User: How does a nanobody grip a surface where acidic and basic side chains are interleaved and hydrophobic footholds are scarce? The site is on a eukaryotic peptidyl-prolyl cis-trans isomerase.

Target: MYASSLFVDMTRSKDEALDLIKKYKQQIEAGEYTFEELARTESDCSSAHSGGDLNFFSRGQMQKPFEDAAFKLEIGEMCGPVYTDSGIHLIKRIA

Starting nanobody: QVQLQESGGGLVQAGGSLRLSCAASGSISIIHRLDWDRQAPGKQRELVATIRRLGFTIYADSVKGRFTISRDNAKNTVYLQMNSLKPEDTAVYYCNARVLDRNGEMEQYWGQGTQVTVSS

Predicted structure:
Amino acid sequence: MYASSLFVDMTRSKDEALDLIKKYKQQIEAGEYTFEELARTESDCSSAHSGGDLNFFSRGQMQKPFEDAAFKLEIGEMCGPVYTDSGIHLIKRIA
Amino acid sequence: QVQLQESGGGLVQAGGSLRLSCAASGSISIIHRLDWDRQAPGKQRELVATIRRLGFTIYADSVKGRFTISRDNAKNTVYLQMNSLKPEDTAVYYCNARVLDRNGEMEQYWGQGTQVTVSS
């Protein structure tokens, strides 16, 4: 599985993180920004500098909620909000 | 190493305005996100406003329409303009920021707080 993530930390506020994830999702769906543009600038994860690129990963390598959501995607499909221990993700399948 | 410096707090009558500043200095590339929190006596600390790297903003419901957060990337400074102040806005206001340094490392920093007192 090859996917990218846009992650927003929710340890400060779950409501803030959810609001941000919804805004980012809407802007990507409207074509105002690409997923990779927003991930590079807005993601709280270290993969942000690569546009959210997580490269290839197998089952067992990511948190279970992330894994389950990512492996249901078709190529090019995005999903979210997806909750993990410390935040909320948008996930886009690349291959 | 980065330092956050808050300023602009003080005493103001209800209906008045204040502008808080949070200036980041040191080995900084850009402020990734900055939050203004506040804590009133006997209450829990609450998120007031957030500004993200591209200028996306989030506000607490209690301050929407009265407070505006903004940023000046050239000065590495974030402002909180507080208008139509009410006695319930009385609190210590804190900035905290996630900062991208010149090595691509992201670190969290906290300010010391600035008192805002709104008299009736």
């Amino acid at each position: 599985m090859y996917a990218s993530s846009l992650f927003v930390d929710m340890t400060r506020s779950k409501d803030e993180a959810l609001d941000l994830i919804k805004k980012y999702k809407q802007q990507i769906e409207a074509g105002e920004y690409t997923f990779e543009e927003l991930a590079r600038t807005e993601s709280d994860c270290s993969s942000a500098h690569s546009g959210g690129d997580l490269n290839f990963f197998s089952r067992g390598q990511m948190q279970k909620p992330f894994e389950d959501a990512a492996f249901k995607l078709e190529i090019g499909e995005m999903c979210g909000p997806v909750y993990t221990d410390s935040g909320i993700h948008l996930i886009k399948r690349i291959a | 190493q980065v330092q956050l410096q808050e300023s602009g707090g003080g005493l103001v009558q209800a209906g008045g305005s204040l502008r808080l500043s949070c200036a980041a200095s040191g080995s900084i590339s850009i402020i990734h996100r900055l939050d203004w929190d506040r804590q009133a006596p006997g209450k829990q600390r609450e998120l007031v406003a957030t500004i993200r790297r591209l200028g996306f903003t989030i506000y607490a419901d209690s301050v929407k329409g009265r407070f505006t957060i903004s940023r000046d990337n050239a000065k590495n400074t974030v402002y909180l303009q507080m208008n139509s102040l009410k006695p319930e806005d009385t609190a210590v206001y804190y900035c905290n920021a996630r900062v991208l340094d010149r090595n691509g490392e992201m670190e969290q920093y906290w300010g010391q707080g600035t008192q805002v007192t709104v008299s009736s």

Expert: It has to repay the cost of stripping water from polar groups with well-placed charges, hydrogen bonds and packing. All structures and binding outcomes here are computed, not measured. Numbering runs sequentially along each chain, with no antibody scheme. Mutations are always in the binder, and each variant is compared with the parent, the best design so far.

User: What do D35A in CDR1 and T50P and I58P in CDR2 do?

Expert: The starting design has no reliable docking position, so the old residues have no assignable contacts. This variant is predicted to bind worse and is dropped. It also lacks a settled pose, so contacts offer no explanation.

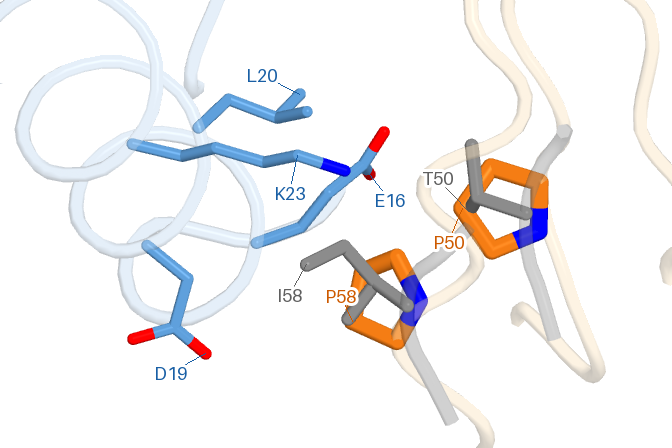
I58P and T50P near target E16, D19, L20 and K23, with old side chains gray, new ones orange and target residues blue. Each close-up shows one of several predicted models, with close polar atoms joined by dashes; the text goes by what most predictions agree on, which may be fewer bonds.

User: And Q108Y alone, in CDR3?

Expert: Q108 has no defined partner either. The mutation is predicted to impair binding, and the starting design remains the parent. The placement is still too uncertain to suggest why.

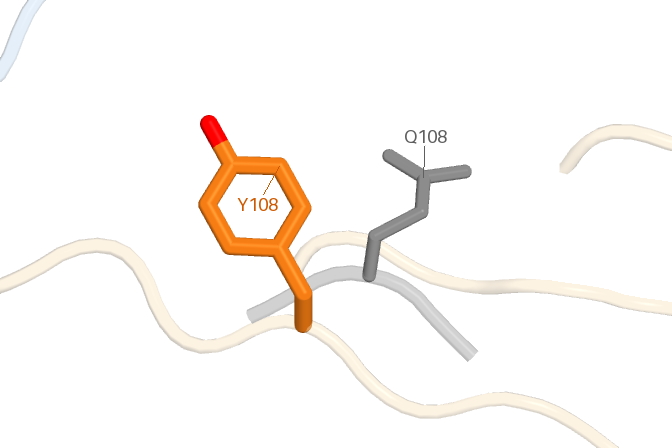
Q108Y, with no target residue near enough to draw.

User: What about H32K in CDR1 with R52Y and F56Y in CDR2?

Expert: Again, the old contacts are unknown. The variant is less likely to bind, by the model, and is set aside. No dependable interface emerges to interpret.

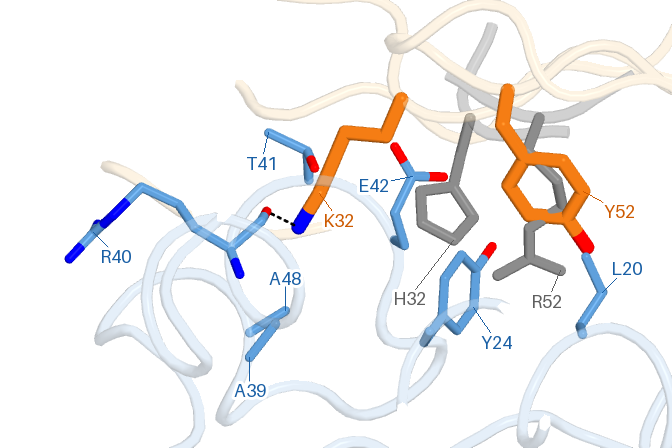
H32K and R52Y with target L20, Y24 and R40 to E42.

User: Suppose H32K and F56Y come with R53P instead.

Expert: Starting from the same unplaced parent, this variant is predicted to bind better and takes over. A defined pose appears: K32 hydrogen-bonds to the backbone of target R40, T41 and S43, P53 rests against target E42, and Y56 lies on target L20 and K23. Lysine plausibly suits the carbonyls exposed at the end of a target helix. The previous variant also had K32 and Y56, so gaining proline, retaining R52 or both probably make the difference.

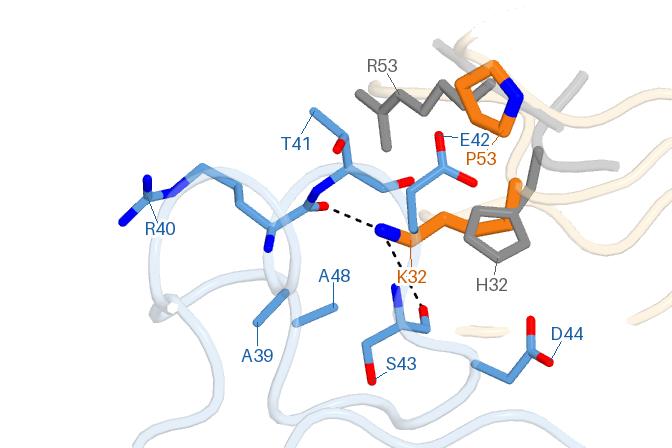
H32K and R53P beside target R40 to D44.

User: What happens with I30E and Y56F?

Expert: I30 only grazes target T41, while Y56 covers target L20 and K23. The modelled interface deteriorates sharply, and the parent stays. No clear pose survives. Glutamate may be repelled by the target's nearby acids, or the tyrosine hydroxyl may matter, but the effects cannot be separated.

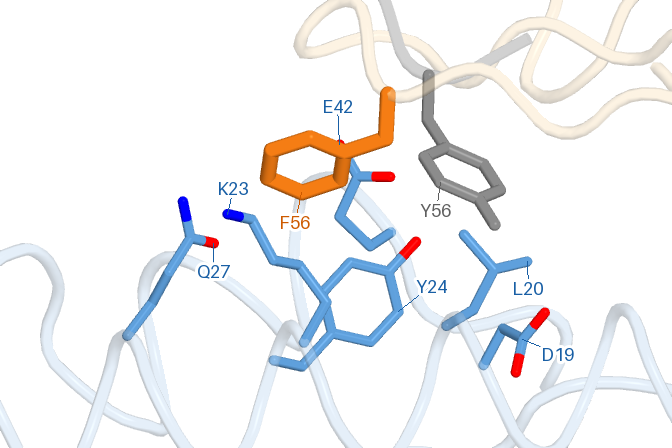
Y56F near target L20, K23, Y24 and Q27.

User: How does M106K in CDR3 fare?

Expert: M106 lightly brushes target S43 through S46. Lysine is predicted to destabilize the complex greatly, so methionine stays. The nanobody loses its defined position, perhaps because this spot accommodates a flexible, neutral chain but strips water from a charge without compensation.

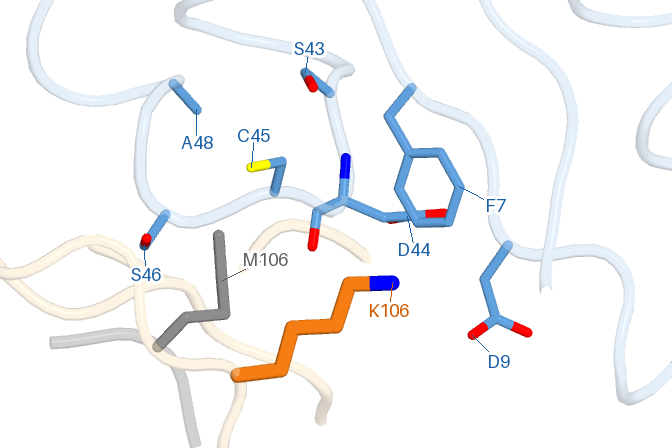
M106K laid onto the parent's pose, near target D9 and S43 to S46.

User: What about P53A with R98N?

Expert: P53 sits against target E42. In CDR3, R98 forms a salt bridge with target D9, and both packs against target D44 and hydrogen-bonds to its backbone. The pair is predicted to impair binding and is discarded. A53 only skims target T41 and E42, and N98 hardly reaches target D44. Asparagine probably lacks the length and charge to engage both aspartates, though alanine may share the blame.

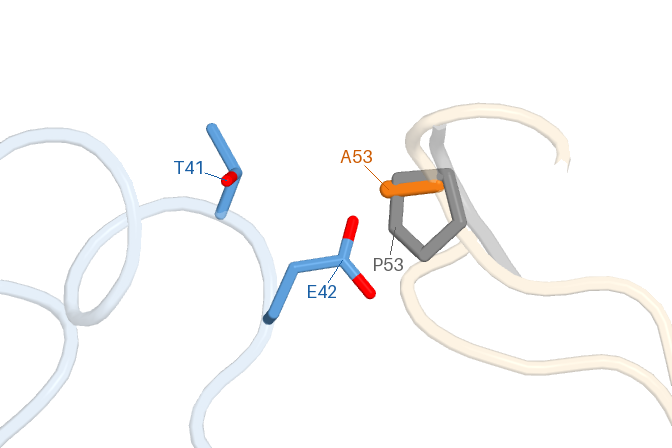
P53A beside target T41 and E42.

User: And I30Q, R52H and I58Y?

Expert: I30 grazes target T41, and I58 meets target E16. R52 lies on target L20, hydrogen-bonds to the backbone of target E42 and pairs with target D44. This variant is predicted to bind worse, leaving the parent in place. Q30 has no stable partner, H52 keeps target L20 and hydrogen-bonds to target E16, and Y58 touches target D15 and E16. Binder R33 gains salt bridges to target E16 and D44, but R98 loses its salt bridge and backbone bond. The new contacts apparently do not repay those lost.

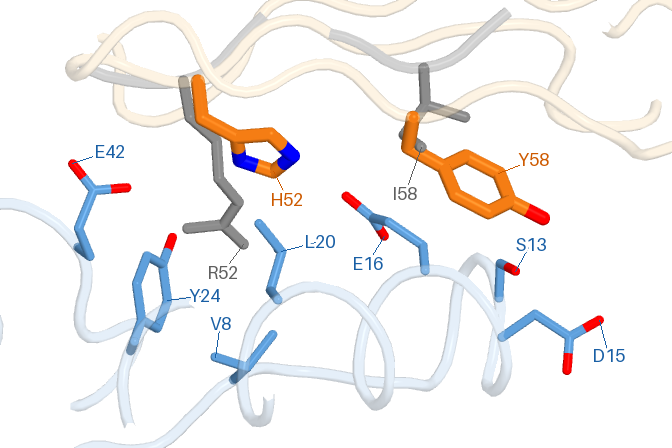
R52H and I58Y with target D15, E16, L20 and E42.

User: What do R33K, T50A and P53N give?

Expert: R33 leans on target R12 and P53 on target E42, while T50 has no lasting contact. The variant is far less likely to bind, by the model, and is rejected. Its placement becomes uncertain. Losing proline's rigidity or arginine's flat packing surface could be responsible.

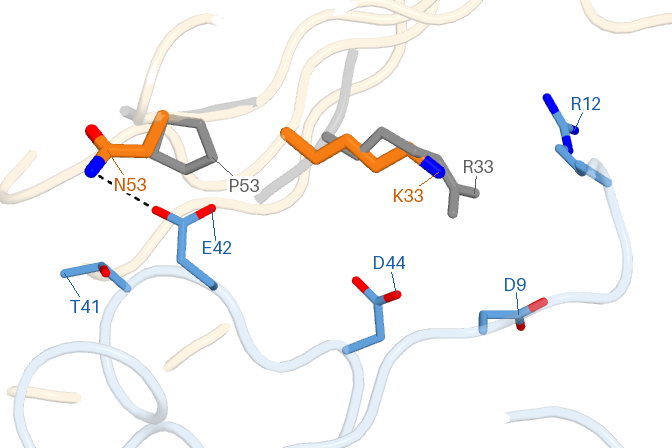
P53N and R33K near target R12, T41, E42 and D44.

User: How about S29Y and G104L?

Expert: S29 in CDR1 has no regular partner, and G104 in CDR3 just reaches target S46. The modelled interface improves, and both mutations are carried forward. Y29 and L104 both pack against target H49, suggesting that larger side chains usefully cover its ring. Binder N96 gains a hydrogen bond to target R12 and L100 settles on target S46, while binder L47 leaves target R12.

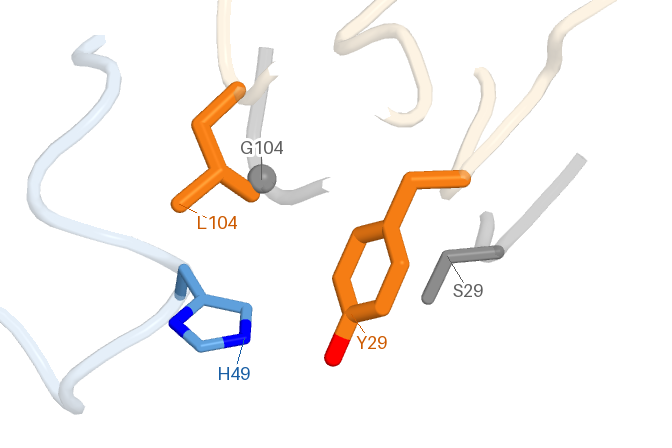
G104L and S29Y with target H49.

User: What follows from I58V, V99I and L104Y?

Expert: I58 contacts target E16, L104 contacts target H49, and V99 has no consistent partner. The combination is predicted to stabilize the complex and becomes the parent. V58 and Y104 keep the same partners, I99 remains unengaged, and Y56 shifts from target K23 to E16. An aromatic ring may fit the histidine better than leucine does, but that mutation is not isolated.

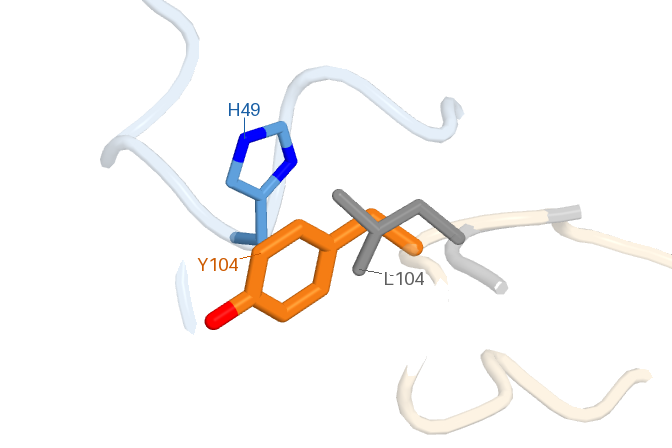
L104Y beside target H49.

User: And Y29G, L54A and Y104R?

Expert: Y29 now touches target H49 lightly, and Y104 packs against it. L54 lies on target Y33 and E42, with its backbone hydrogen-bonded to the latter. This variant is predicted to bind far worse and is dropped. It has no settled pose. Trimming two side chains probably removes useful packing, and arginine may be a poor substitute beside the histidine.

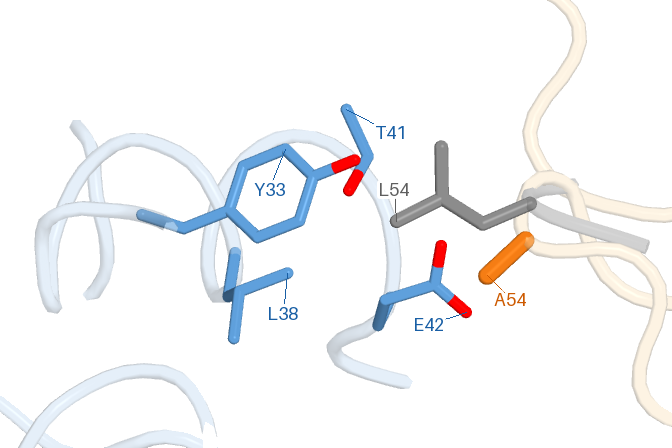
L54A among target Y33, L38, T41 and E42.

User: What about I30S, R102L and Q108Y?

Expert: I30 still grazes target T41, and neither R102 nor Q108 holds a target contact. Together the mutations are predicted to improve binding, and all are kept. S30 and L102 have no stable partners, but Y108 packs against target R12. Packing lapses between K32 and target T41, and between Y56 and target E16. Q108Y alone was unfavorable in the starting design, so any benefit from it probably requires a pose that brings the ring to the arginine.

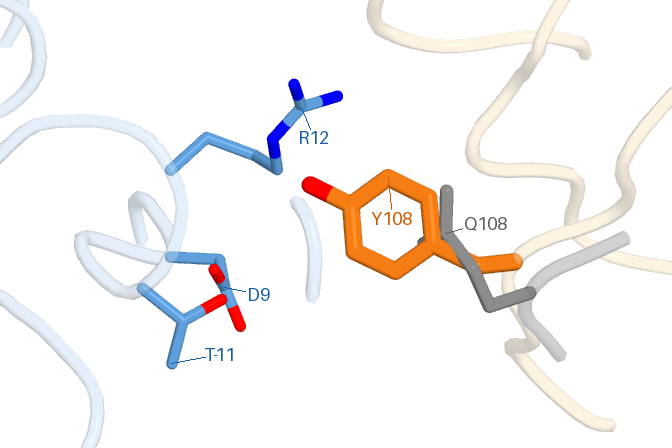
Q108Y near target D9, T11 and R12.

User: How do Y56I, N96Q and L100P fare?

Expert: Y56 rests on target L20, N96 hydrogen-bonds to target R12, and L100 contacts target S46 and H49. The set is predicted to destabilize the complex severely, so the parent stands. The docking becomes unreliable. Proline could distort CDR3, and the other mutations could disturb existing contacts.

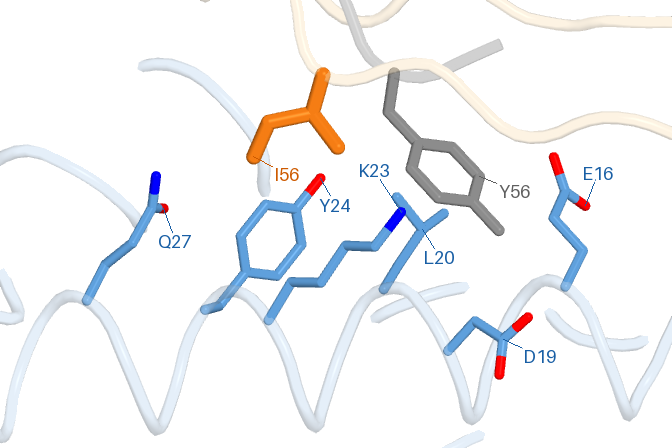
Y56I near target E16, L20, K23 and Y24.

User: What of Y29S, R52I and Y56W?

Expert: Y29 meets target H49, and Y56 and R52 share target L20. R52 also forms salt bridges with target E42 and D44 and bonds to the former's backbone. The modelled interface deteriorates greatly, and nothing is kept. No clear pose remains. Isoleucine cannot reproduce arginine's polar network, a plausible cause, though the smaller serine and bulkier tryptophan may contribute.

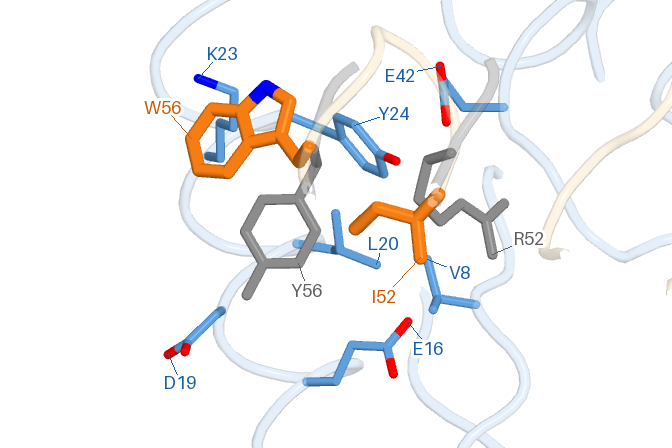
R52I and Y56W laid onto the parent's pose, near target L20, K23 and E42.

User: What does N103S do?

Expert: N103 makes no persistent contact with the target. Predicted binding is essentially unchanged, and the parent is retained. Serine finds no partner either, as expected for a position outside the interface.

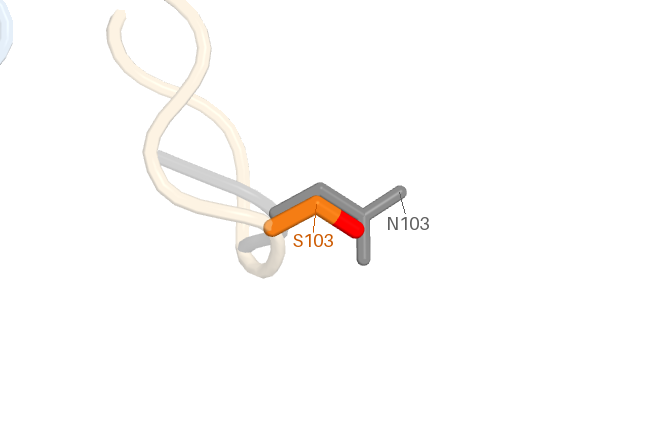
N103S, with no target residue within drawing range.

User: And K32F?

Expert: K32 hydrogen-bonds to the backbone of target R40 and T41 and lies against target S43. With phenylalanine, the nanobody is far less likely to bind, by the model, so lysine stays. F32 holds no contact, and binder R33, L54 and R98 lose interactions with target E16, T41 and D9, respectively. The ring cannot donate hydrogen bonds to carbonyls, and losing that anchor seems to loosen the wider interface.

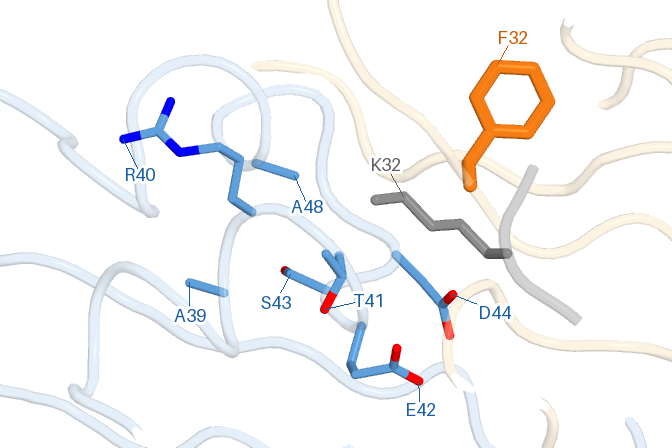
K32F beside target R40 to D44.

User: What about D35A alone?

Expert: D35 forms a salt bridge with target R12. The mutation is predicted to improve binding and is adopted. A35 has no stable target contact. Binder D37 and N96 also release target R12, and V58 leaves target E16, but Y108 now packs against target D9 and hydrogen-bonds to it. The salt bridge may not have repaid the cost of desolvating aspartate, or its removal may let Y108 seat better. The earlier variant containing D35A had two added prolines and no defined pose, so it says little about alanine itself.

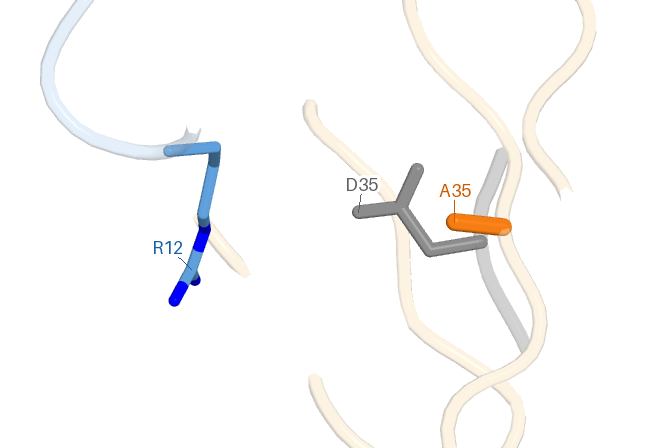
D35A near target R12.

User: Which design comes out best overall?

Expert: This D35A variant, which has a confidently modelled interface and is predicted to bind far better than the start. It carries S29Y, I30S, H32K, D35A, R53P, F56Y, I58V, V99I, R102L, G104Y and Q108Y.

Final nanobody: QVQLQESGGGLVQAGGSLRLSCAASGSIYSIKRLAWDRQAPGKQRELVATIRPLGYTVYADSVKGRFTISRDNAKNTVYLQMNSLKPEDTAVYYCNARILDLNYEMEYYWGQGTQVTVSS

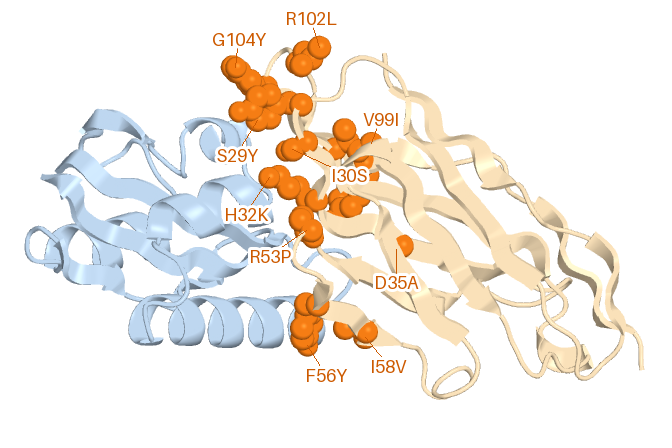
The final complex, with the target pale blue, the binder pale orange and side chains that differ from the start as orange spheres.

User: So what does this target want from a binder?

Expert: The predictions favor long, positively charged hydrogen-bond donors in specific places: K32 at the backbone of target R40 and T41, R52 at target E42 and D44, and R98 at target D9 and D44. Around these, they favor neutral packing groups: P53 and L54 over target T41 and E42, Y56 on target L20 and K23, L100 on target S46, and M106 on target D44 and C45. Aromatic rings complete the interface, with Y29 and Y104 at target H49, and Y108 and framework W110 at target R12.

Single mutations give the clearest support, favoring lysine over phenylalanine at binder position 32, methionine over lysine at 106 and alanine over aspartate at 35. The other preferences rest on combined mutations or modelled contacts alone. The predictions argue against replacing the anchoring donors, trimming the packing residues, adding positive charge merely because acids are near, or assuming that every salt bridge is worth keeping.